Substitutions in a nanobody against a DUF3006 domain-containing protein

Target, a DUF3006 domain-containing protein from Exiguobacterium (possibly one domain of it): MVTFTGYIVELEPTRMRVAPNLDANPFDGIVFHWEEPLREDETPLAVGQQVRVEHDEKMTRSLPPQATAHRIDVL
Starting nanobody, 118 residues: QVQLVESGGGLVQAGGSLRLSCAASRSIFPPLVMGWYRQAPGKQRELVADIFVNGLEIYADSVKGRFTIARDNAKNTAYLQMNSLKPEDTAVYYCNAALDEDPENELWGQGTQVTVSS

Structure prediction before any mutation:
């Protein structure tokens, strides 16, 4: 189990980039992907929110790395 | 041929500290990722910590706040500072380096035993 806490700096329907700081460059942070209905009944995500993401250990070898999210909590 | 050489393992009492080092056997281009995995008897190998060439640090939840990873790119070396050790941390710790985006371009160390007694 791995969790990452940061700010949403890019957001798409089932994909987001989360970085330690809001002024991140394009290579900072982690890109998270998930499958619906992970957030079907939850408050919509928005750029600028601080989130805690529970994700797989396995990540792509890229900058930013990519990982599958299993839980997203808005903090 | 490049090898990763781990050092710093051993026996320590619960609450103690150890510092692992992992160095490449010769100078190489800084790996995209360096880090540690661990495997306890009868368990699958699991991530402990990774550090990316741009400084991004990833920790398993079980070690957050207790372990700190660092790297020195000029020395091709990664370090894992392990504080507040618990018996559950007992495992063989393996250094890993992902050289680039190609999954075949990676190196593994032979492992160093960390044993934490209660």
């Amino acid at each position: 189990m791995v969790t990452f806490t940061g700010y949403i700096v890019e957001l798409e329907p089932t994909r987001m980039r989360v970085a330690p700081n809001l002024d991140a460059n394009p290579f900072d942070g982690i890109v998270f992907h998930w499958e619906e209905p992970l957030r079907e009944d939850e408050t919509p995500l928005a750029v600028g929110q601080q989130v805690r993401v529970e994700h797989d250990e396995k990540m792509t070898r890229s900058l930013p790395p990519q990982a599958t999210a299993h839980r997203i909590d808005v903090l | 041929q490049v090898q990763l050489v781990e050092s710093g393992g051993g026996l320590v009492q619960a609450g103690g500290s150890l510092r692992l080092s992992c160095a490449a056997s010769r100078s190489i281009f800084p790996p995209l990722v360096m880090g540690w995995y661990r495997q306890a008897p009868g368990k699958q190998r699991e991530l402990v910590a990774d550090i990316f060439v741009n400084g991004l640090e990833i920790y398993a939840d079980s070690v957050k706040g207790r372990f700190t990873i660092a790297r020195d790119n000029a020395k091709n070396t990664a370090y894992l500072q392990m504080n507040s050790l618990k018996p559950e941390d007992t495992a063989v710790y393996y250094c890993n380096a992902a050289l680039d985006e190609d999954p075949e371009n990676e190196l593994w160390g032979q492992g160093t035993q960390v044993t934490v007694s209660s």

Each effect reported here rests on how a structure prediction model scored the interface; the structures were computed too, and nothing was measured in a laboratory. Residues are numbered sequentially along each chain shown, so the nanobody numbers do not follow an antibody numbering scheme.

In the starting model, the nanobody met the target with its three variable loops (CDR1, CDR2 and CDR3) and part of its framework. CDR2 supplied a greasy patch: Phe52 lay against the target's Leu63 and Pro65, Leu56 against Phe4, Ile30 and Pro65, and Ile58 against Phe4, Ile30 and Met59. The target's Arg61, a long, positively charged side chain, was met by Leu32 of CDR1 and by Ala98, Pro103 and Glu106 of CDR3, with Glu106 forming a salt bridge. On the framework, Asp61 and Lys64 held the target's first residues through hydrogen bonds, and Leu47 met Glu57. Each candidate below was built on the template, meaning the best design so far, and replaced it only if computed binding went up.

1. Candidate 1 carried Ala98Leu, in CDR3. Computed binding went down, and the starting design stayed the template. Ala98 was a small side chain resting on the target's Arg61. The model gave no trustworthy placement for the leucine, so its contacts are unknown. One plausible reason is size: leucine is much bulkier than alanine, and the space beside Arg61 may not have accommodated it.

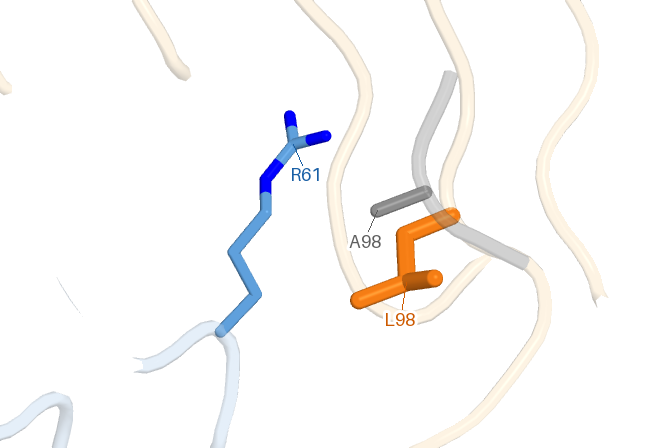
Candidate 1, Ala98Leu: the old side chain is gray, the new one orange, and the target's Arg61 blue. The close-ups each come from a single predicted structure, whose polar contacts are dashed; the text counts only contacts that most of the models share.

2. Candidate 2 carried Leu56Arg, in CDR2. This substitution also sent computed binding down, and the template was unchanged. Leu56 had been packed among the target's Phe4, Ile30 and Pro65, all nonpolar. Where the arginine went was not resolved with confidence. A likely explanation is that a charged side chain is a poor replacement for a greasy one in such surroundings.

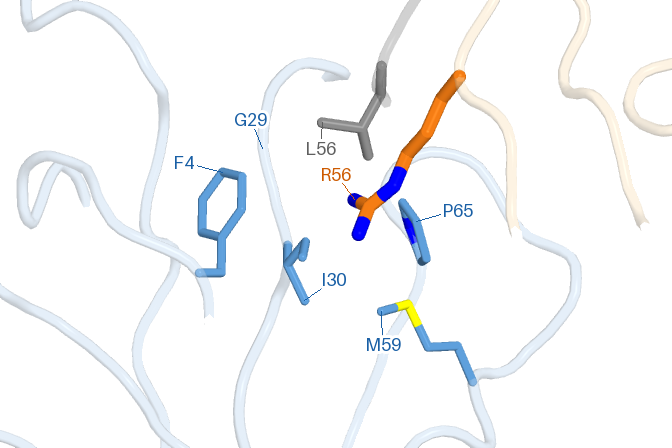
Candidate 2, Leu56Arg, with the target's Phe4, Gly29, Ile30, Met59 and Pro65.

3. Candidate 3 carried Ile58Val + Ala98Ser, one in CDR2 and one in CDR3. Computed binding went up, and this pair became the new template. Val58, one carbon shorter than isoleucine, kept its contact with the target's Met59 but no longer reached Phe4 or Ile30. Ser98 still rested on Arg61 and added a hydrogen bond to it. Around the same arginine, Val33 now packed, Tyr37 formed a hydrogen bond and Asp50 a salt bridge, while Pro103 and Glu106 let go of it. The richer set of polar and charged partners for Arg61 may account for the gain, but the two substitutions were not tested apart.

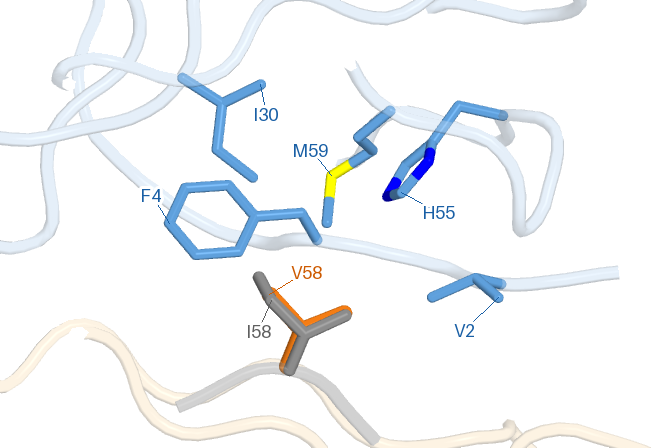
Candidate 3, showing Ile58Val with the target's Val2, Phe4, Ile30, His55 and Met59.

4. Candidate 4 carried Val33Phe + Asp50Asn + Tyr59Gly + Glu101Asp, spread over all three loops. Computed binding went down sharply, so the template from candidate 3 stood. In that template, Val33 packed on the target's Arg61, Asp50 paired with the same residue's charge, Glu101 lay against Ser62, and Tyr59 made only slight contact with Val2 and Thr3. None of the four new side chains was placed reliably. Asparagine has no negative charge to offer Arg61, which may have contributed, but the four changes cannot be separated.

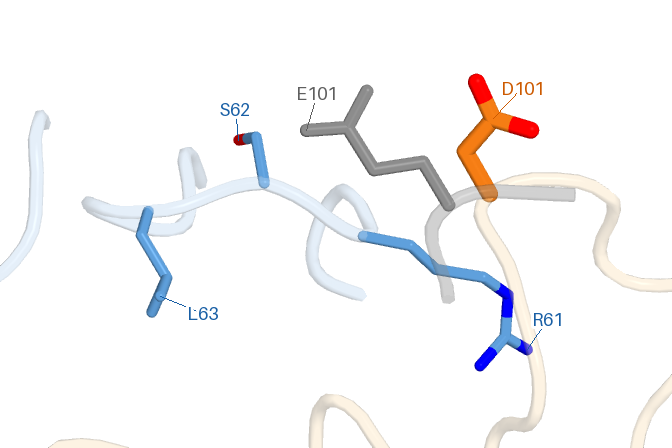
Candidate 4, showing Glu101Asp with the target's Arg61, Ser62 and Leu63.

5. Candidate 5 carried Phe52Leu, in CDR2. The result was a large drop in computed binding, and the template was kept. Phe52 had been packed against the target's Met59, Leu63 and Pro65. The leucine's position was too uncertain to describe. Leucine is nonpolar as well, so the loss probably reflects its smaller size and lack of an aromatic ring.

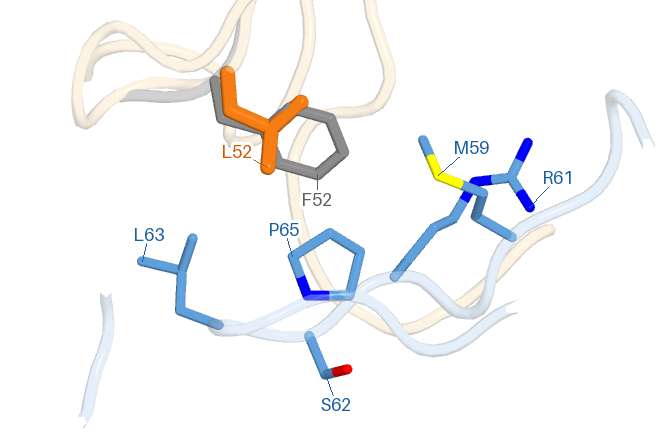
Candidate 5, Phe52Leu, with the target's Met59, Arg61, Ser62, Leu63 and Pro65.

6. Candidate 6 carried Leu32Phe, in CDR1. Computed binding fell a long way, leaving the template as it was. Leu32 had touched the target's Arg61 and Leu63. The model could not settle the phenylalanine, so no contact can be assigned to it. Both side chains are nonpolar, which makes the larger ring the most obvious suspect: it may not have fitted there.

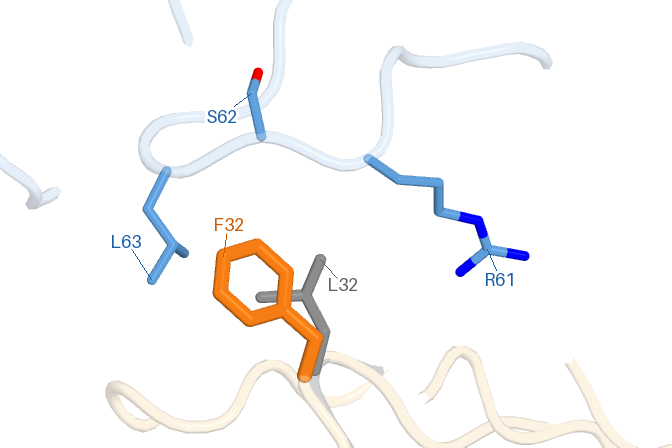
Candidate 6, Leu32Phe, with the target's Arg61, Ser62 and Leu63.

7. Candidate 7 carried Phe52Trp, in CDR2. Computed binding went up, and Trp52 entered the template. The listed neighbors were the same before and after: the target's Met59, Leu63 and Pro65. Tryptophan has a larger aromatic surface than phenylalanine, and it may simply have covered these nonpolar residues more fully.

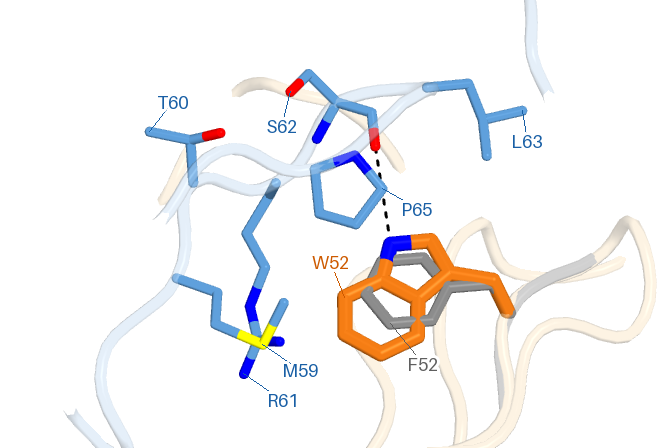
Candidate 7, Phe52Trp, with the target's Met59, Thr60, Arg61, Ser62, Leu63 and Pro65.

8. Candidate 8 carried Pro103Tyr, in CDR3. Computed binding went down, and the template remained that of candidate 7. Pro103 had no lasting contact with the target at this stage, whereas Tyr103 packed on Arg61. The new contact therefore came with a lower prediction, and nothing in the contacts explains why.

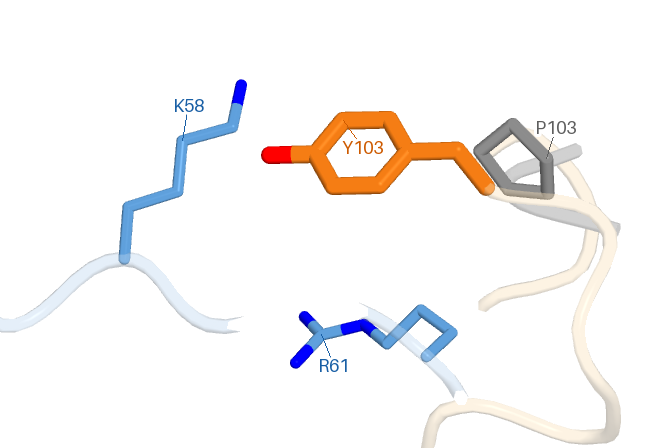
Candidate 8, Pro103Tyr, with the target's Lys58 and Arg61.

9. Candidate 9 carried Ile28Lys, in CDR1. With this substitution computed binding went up, and Lys28 joined the template. Neither the isoleucine nor the lysine held a steady contact with the target. The interface offers no explanation for the gain, which should not be read as a new attraction to any target residue.

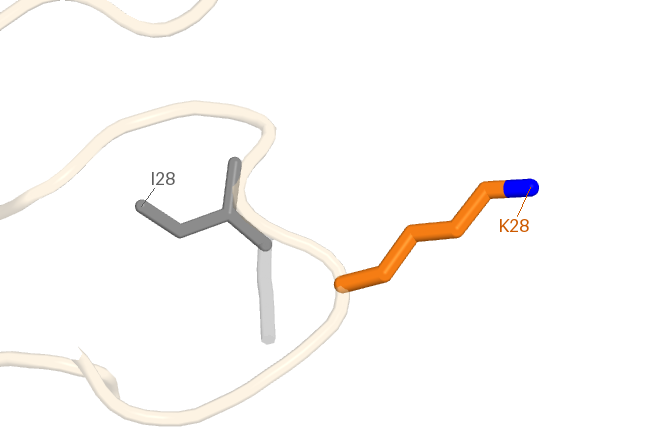
Candidate 9, Ile28Lys, where no target residue is close enough to be drawn.

10. Candidate 10 carried Val53Ile, in CDR2. Computed binding held level, and the template was not replaced. Valine and isoleucine alike made only marginal contact with the target's Leu63. The two side chains are similar in character, differing by one carbon, so a flat result at the edge of the interface is unsurprising.

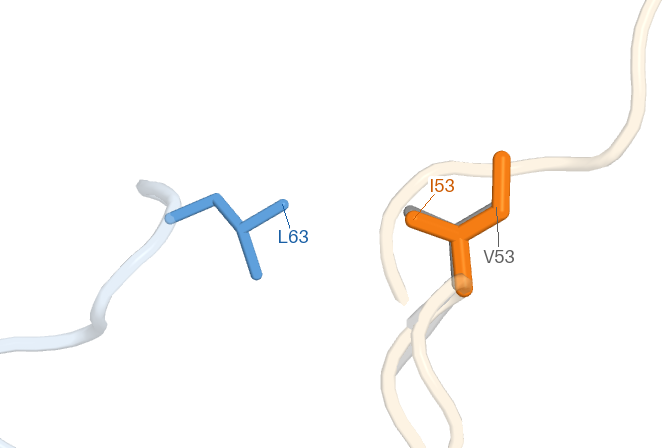
Candidate 10, Val53Ile, with the target's Leu63.

11. Candidate 11 carried Asn54Ser + Leu56Tyr + Ser98Glu + Asp100Thr, two in CDR2 and two in CDR3. Computed binding dropped heavily, and the template of candidate 9 carried on. There, Asn54's side chain formed a hydrogen bond to the backbone of the target's Phe27, Leu56 packed on Phe4, Gly29, Ile30 and Pro65, Ser98 both bonded to and packed on Arg61, and Asp100 only grazed Arg61. All four replacements lacked a dependable placement. Tyrosine brings a polar group into Leu56's nonpolar setting, one possible cause among several that this set leaves tangled.

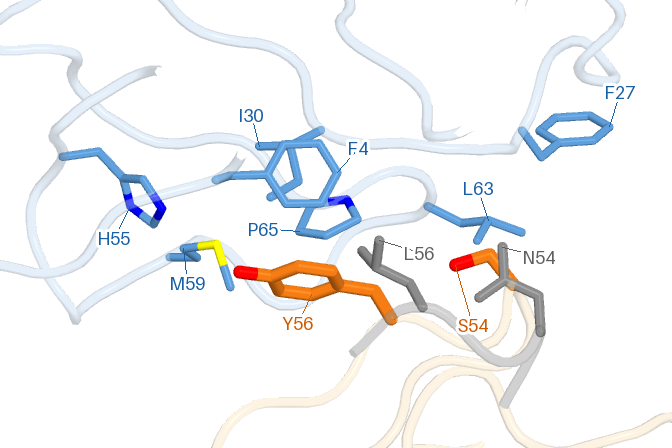
Candidate 11, showing Leu56Tyr and Asn54Ser with the target's Phe4, Phe27, Ile30, His55, Met59, Leu63 and Pro65.

12. Candidate 12 carried Phe29Glu + Glu101Asp + Pro103Tyr + Glu106Arg, the first in CDR1 and the rest in CDR3. Computed binding went up, and all four substitutions passed into the template. Asp101 kept its packing on the target's Ser62 and gained a hydrogen bond between its backbone and that of Arg61. Tyr103, replacing a proline without steady contact, packed on Lys58 and Arg61. Nearby, the unchanged Glu104 formed a salt bridge with Lys58, and Asn54 came to rest on Leu63, while Leu32 lost its packing on Arg61 and Leu63. Position 29 touched nothing steadily in either form, and position 106 stayed at the margin of Arg61. The new contacts with Lys58 may have helped, but no single substitution can be credited, especially since Pro103Tyr alone had lowered the prediction in candidate 8.

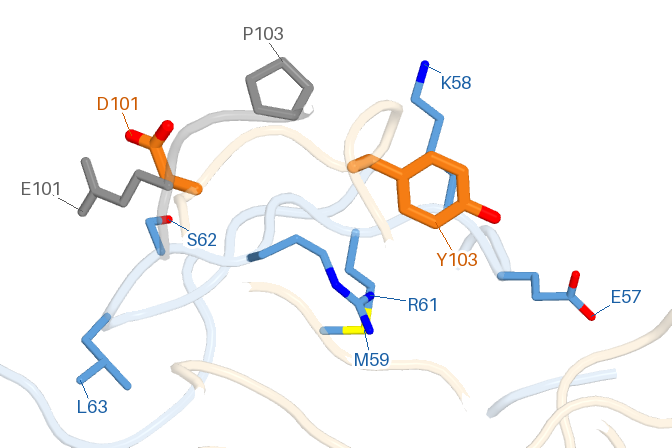
Candidate 12, showing Glu101Asp and Pro103Tyr with the target's Glu57, Lys58, Met59, Arg61, Ser62 and Leu63.

13. Candidate 13 carried Asp50Glu + Val53Ser + Asn54Met + Tyr103Phe, three in CDR2 and one in CDR3. Computed binding went down by a wide margin, and the template stayed with candidate 12. Asp50 had paired with the target's Arg61, Asn54 had bonded to the backbone of Phe27 and packed on Leu63, Tyr103 had covered Lys58 and Arg61, and Val53 had contributed little. The new side chains could not be located with confidence. Methionine cannot make the hydrogen bond that asparagine's side chain made, which may be part of the loss, though the set does not isolate it.

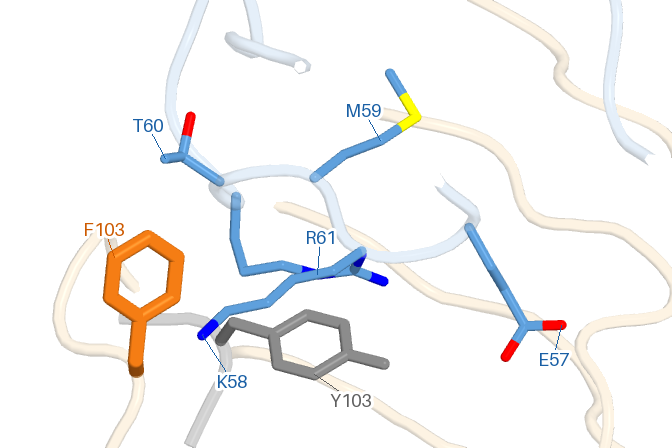
Candidate 13, showing Tyr103Phe laid onto the earlier template's pose, with the target's Glu57, Lys58, Met59, Thr60 and Arg61.

14. Candidate 14 carried Leu56Met + Val58Glu + Ser98Trp + Tyr103Glu, two in CDR2 and two in CDR3. Again computed binding fell steeply, and the template did not change. Met56 kept all of Leu56's neighbors: the target's Phe4, Gly29, Ile30 and Pro65. Glu58 even gained a salt bridge with Arg61 and a side-chain hydrogen bond to the backbone of Met59. Against that, Trp98 packed on Arg61 without serine's hydrogen bond, and Glu103 lost the tyrosine's hold on Lys58 and Arg61. The whole pose shifted: Leu47 came away from Glu57, and Trp52 left Leu63 for Arg61 and the backbone of Thr60, while Leu32 moved onto Leu63. The bulk of tryptophan at position 98 may have driven some of this, but the combination hides each share.

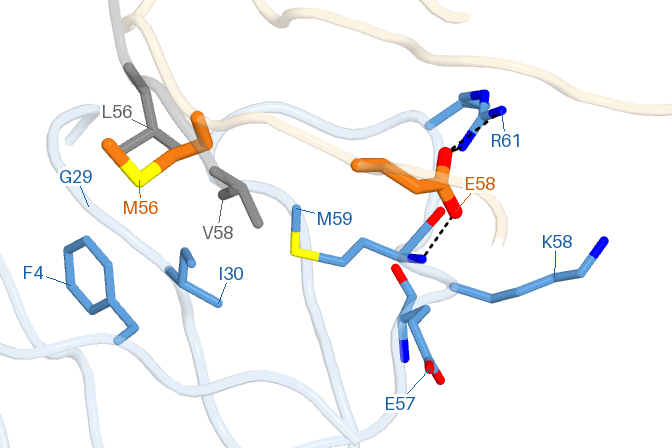
Candidate 14, showing Leu56Met and Val58Glu with the target's Phe4, Gly29, Ile30, Glu57, Lys58, Met59 and Arg61.

15. Candidate 15 carried Ser98Tyr, in CDR3. For this single substitution computed binding went far down, and Ser98 was retained in the template. Tyr98 still packed on the target's Arg61 but lacked the hydrogen bond that serine had made. Asp50 lost its salt bridge with Arg61, Val33 its packing there, and Leu47 its backbone hydrogen bond to Glu57; Leu32 gained contact with Arg61 and Leu63. The larger side chain probably crowded out better partners for Arg61.

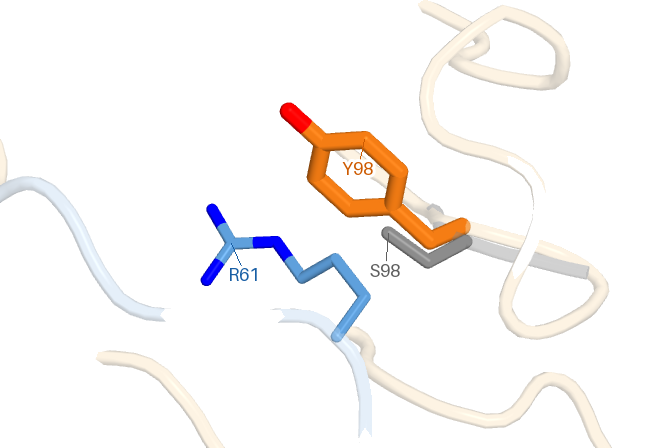
Candidate 15, Ser98Tyr, with the target's Arg61.

16. Candidate 16 carried Leu32Trp + Trp52Met + Leu56Val + Tyr103Trp, across all three loops. Computed binding went down sharply, and the template held. Trp52 had packed on the target's Met59, Leu63 and Pro65, with side-chain hydrogen bonds to the backbones of Arg61 and Ser62. Leu56 had filled its nonpolar patch, Tyr103 had covered Lys58 and Arg61, and Leu32 had just grazed Arg61. The model reached no firm placement for any replacement. Methionine has neither tryptophan's ring nor its hydrogen-bonding group, a probable contributor that the other three changes keep from being isolated.

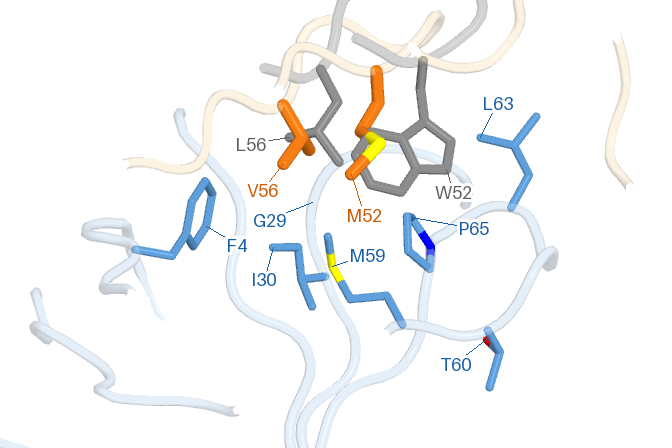
Candidate 16, showing Trp52Met and Leu56Val with the target's Phe4, Gly29, Ile30, Met59, Thr60, Leu63 and Pro65.

17. Candidate 17 carried Trp52Tyr, in CDR2. Computed binding went down, and Trp52 kept its place in the template. Tyr52 packed on the target's Arg61, Leu63 and Pro65 and bonded to the backbone of Thr60, but it gave up Met59 and the hydrogen bonds to the backbones of Arg61 and Ser62. Asn54 also lost its bond to the backbone of Phe27, and Leu56 its contact with Gly29. Tyrosine is aromatic but smaller than tryptophan, and that probably left the patch less well covered.

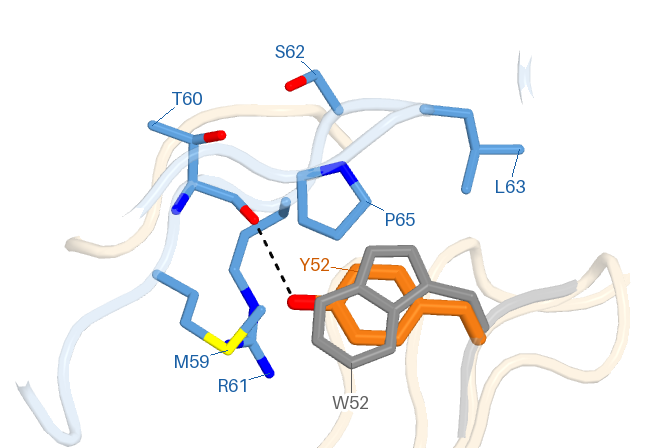
Candidate 17, Trp52Tyr, with the target's Met59, Thr60, Arg61, Ser62, Leu63 and Pro65.

The best design overall was candidate 12, whose computed binding stood far above that of the starting nanobody. It combined Ile28Lys, Phe29Glu, Phe52Trp, Ile58Val, Ala98Ser, Glu101Asp, Pro103Tyr and Glu106Arg.

Final nanobody: QVQLVESGGGLVQAGGSLRLSCAASRSKEPPLVMGWYRQAPGKQRELVADIWVNGLEVYADSVKGRFTIARDNAKNTAYLQMNSLKPEDTAVYYCNASLDDDYENRLWGQGTQVTVSS

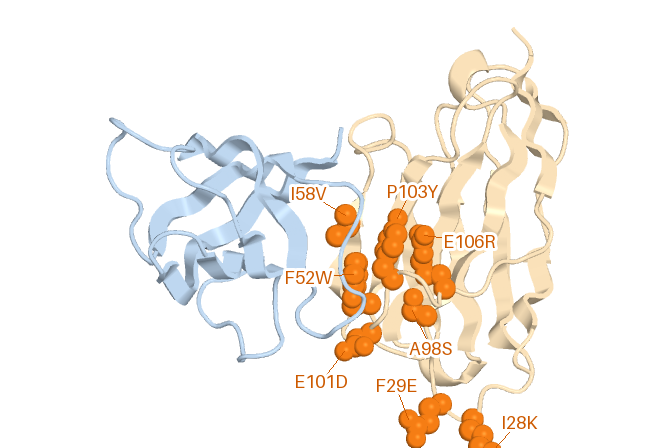
The whole final complex, with the target pale blue, the nanobody pale orange, and the side chains that differ from the start shown as orange spheres.

What this target wants from a binder, as far as the predictions go, begins with a large aromatic side chain at position 52, over the target's Met59, Leu63 and Pro65. This is the best-supported lesson: tryptophan was favored over phenylalanine and tyrosine, and leucine fared badly in place of phenylalanine. Beside it, position 56 favors leucine against Phe4, Gly29, Ile30 and Pro65. Arginine alone lowered the prediction there; tyrosine, methionine and valine appeared only in sets that fell.

The target's Arg61 favors small and acidic neighbors. Position 98 suits serine, which can bond to Arg61 without crowding it. Leucine was unfavorable in place of alanine, as was tyrosine in place of serine, and glutamate and tryptophan sat in failing sets. Asp50 supplies a matching negative charge; asparagine and glutamate were tried there only in company, so the case for aspartate is suggestive. Valine at 58 is compatible with the best prediction, though its own effect was never isolated.

At the edge, Tyr103 and Glu104 engage Lys58 in the best model, but tyrosine at 103 was favored only as part of a set. Position 32 is best left as leucine, since phenylalanine there cost a great deal. Asn54, Asp61 and Lys64 hold the target through hydrogen bonds; the last two were never varied, so their importance is inferred from contacts alone. The main things to avoid are charge in the nonpolar patch around position 56, bulk at position 98, and the assumption that an added contact must raise computed binding: candidates 8 and 14 both gained contacts and went down.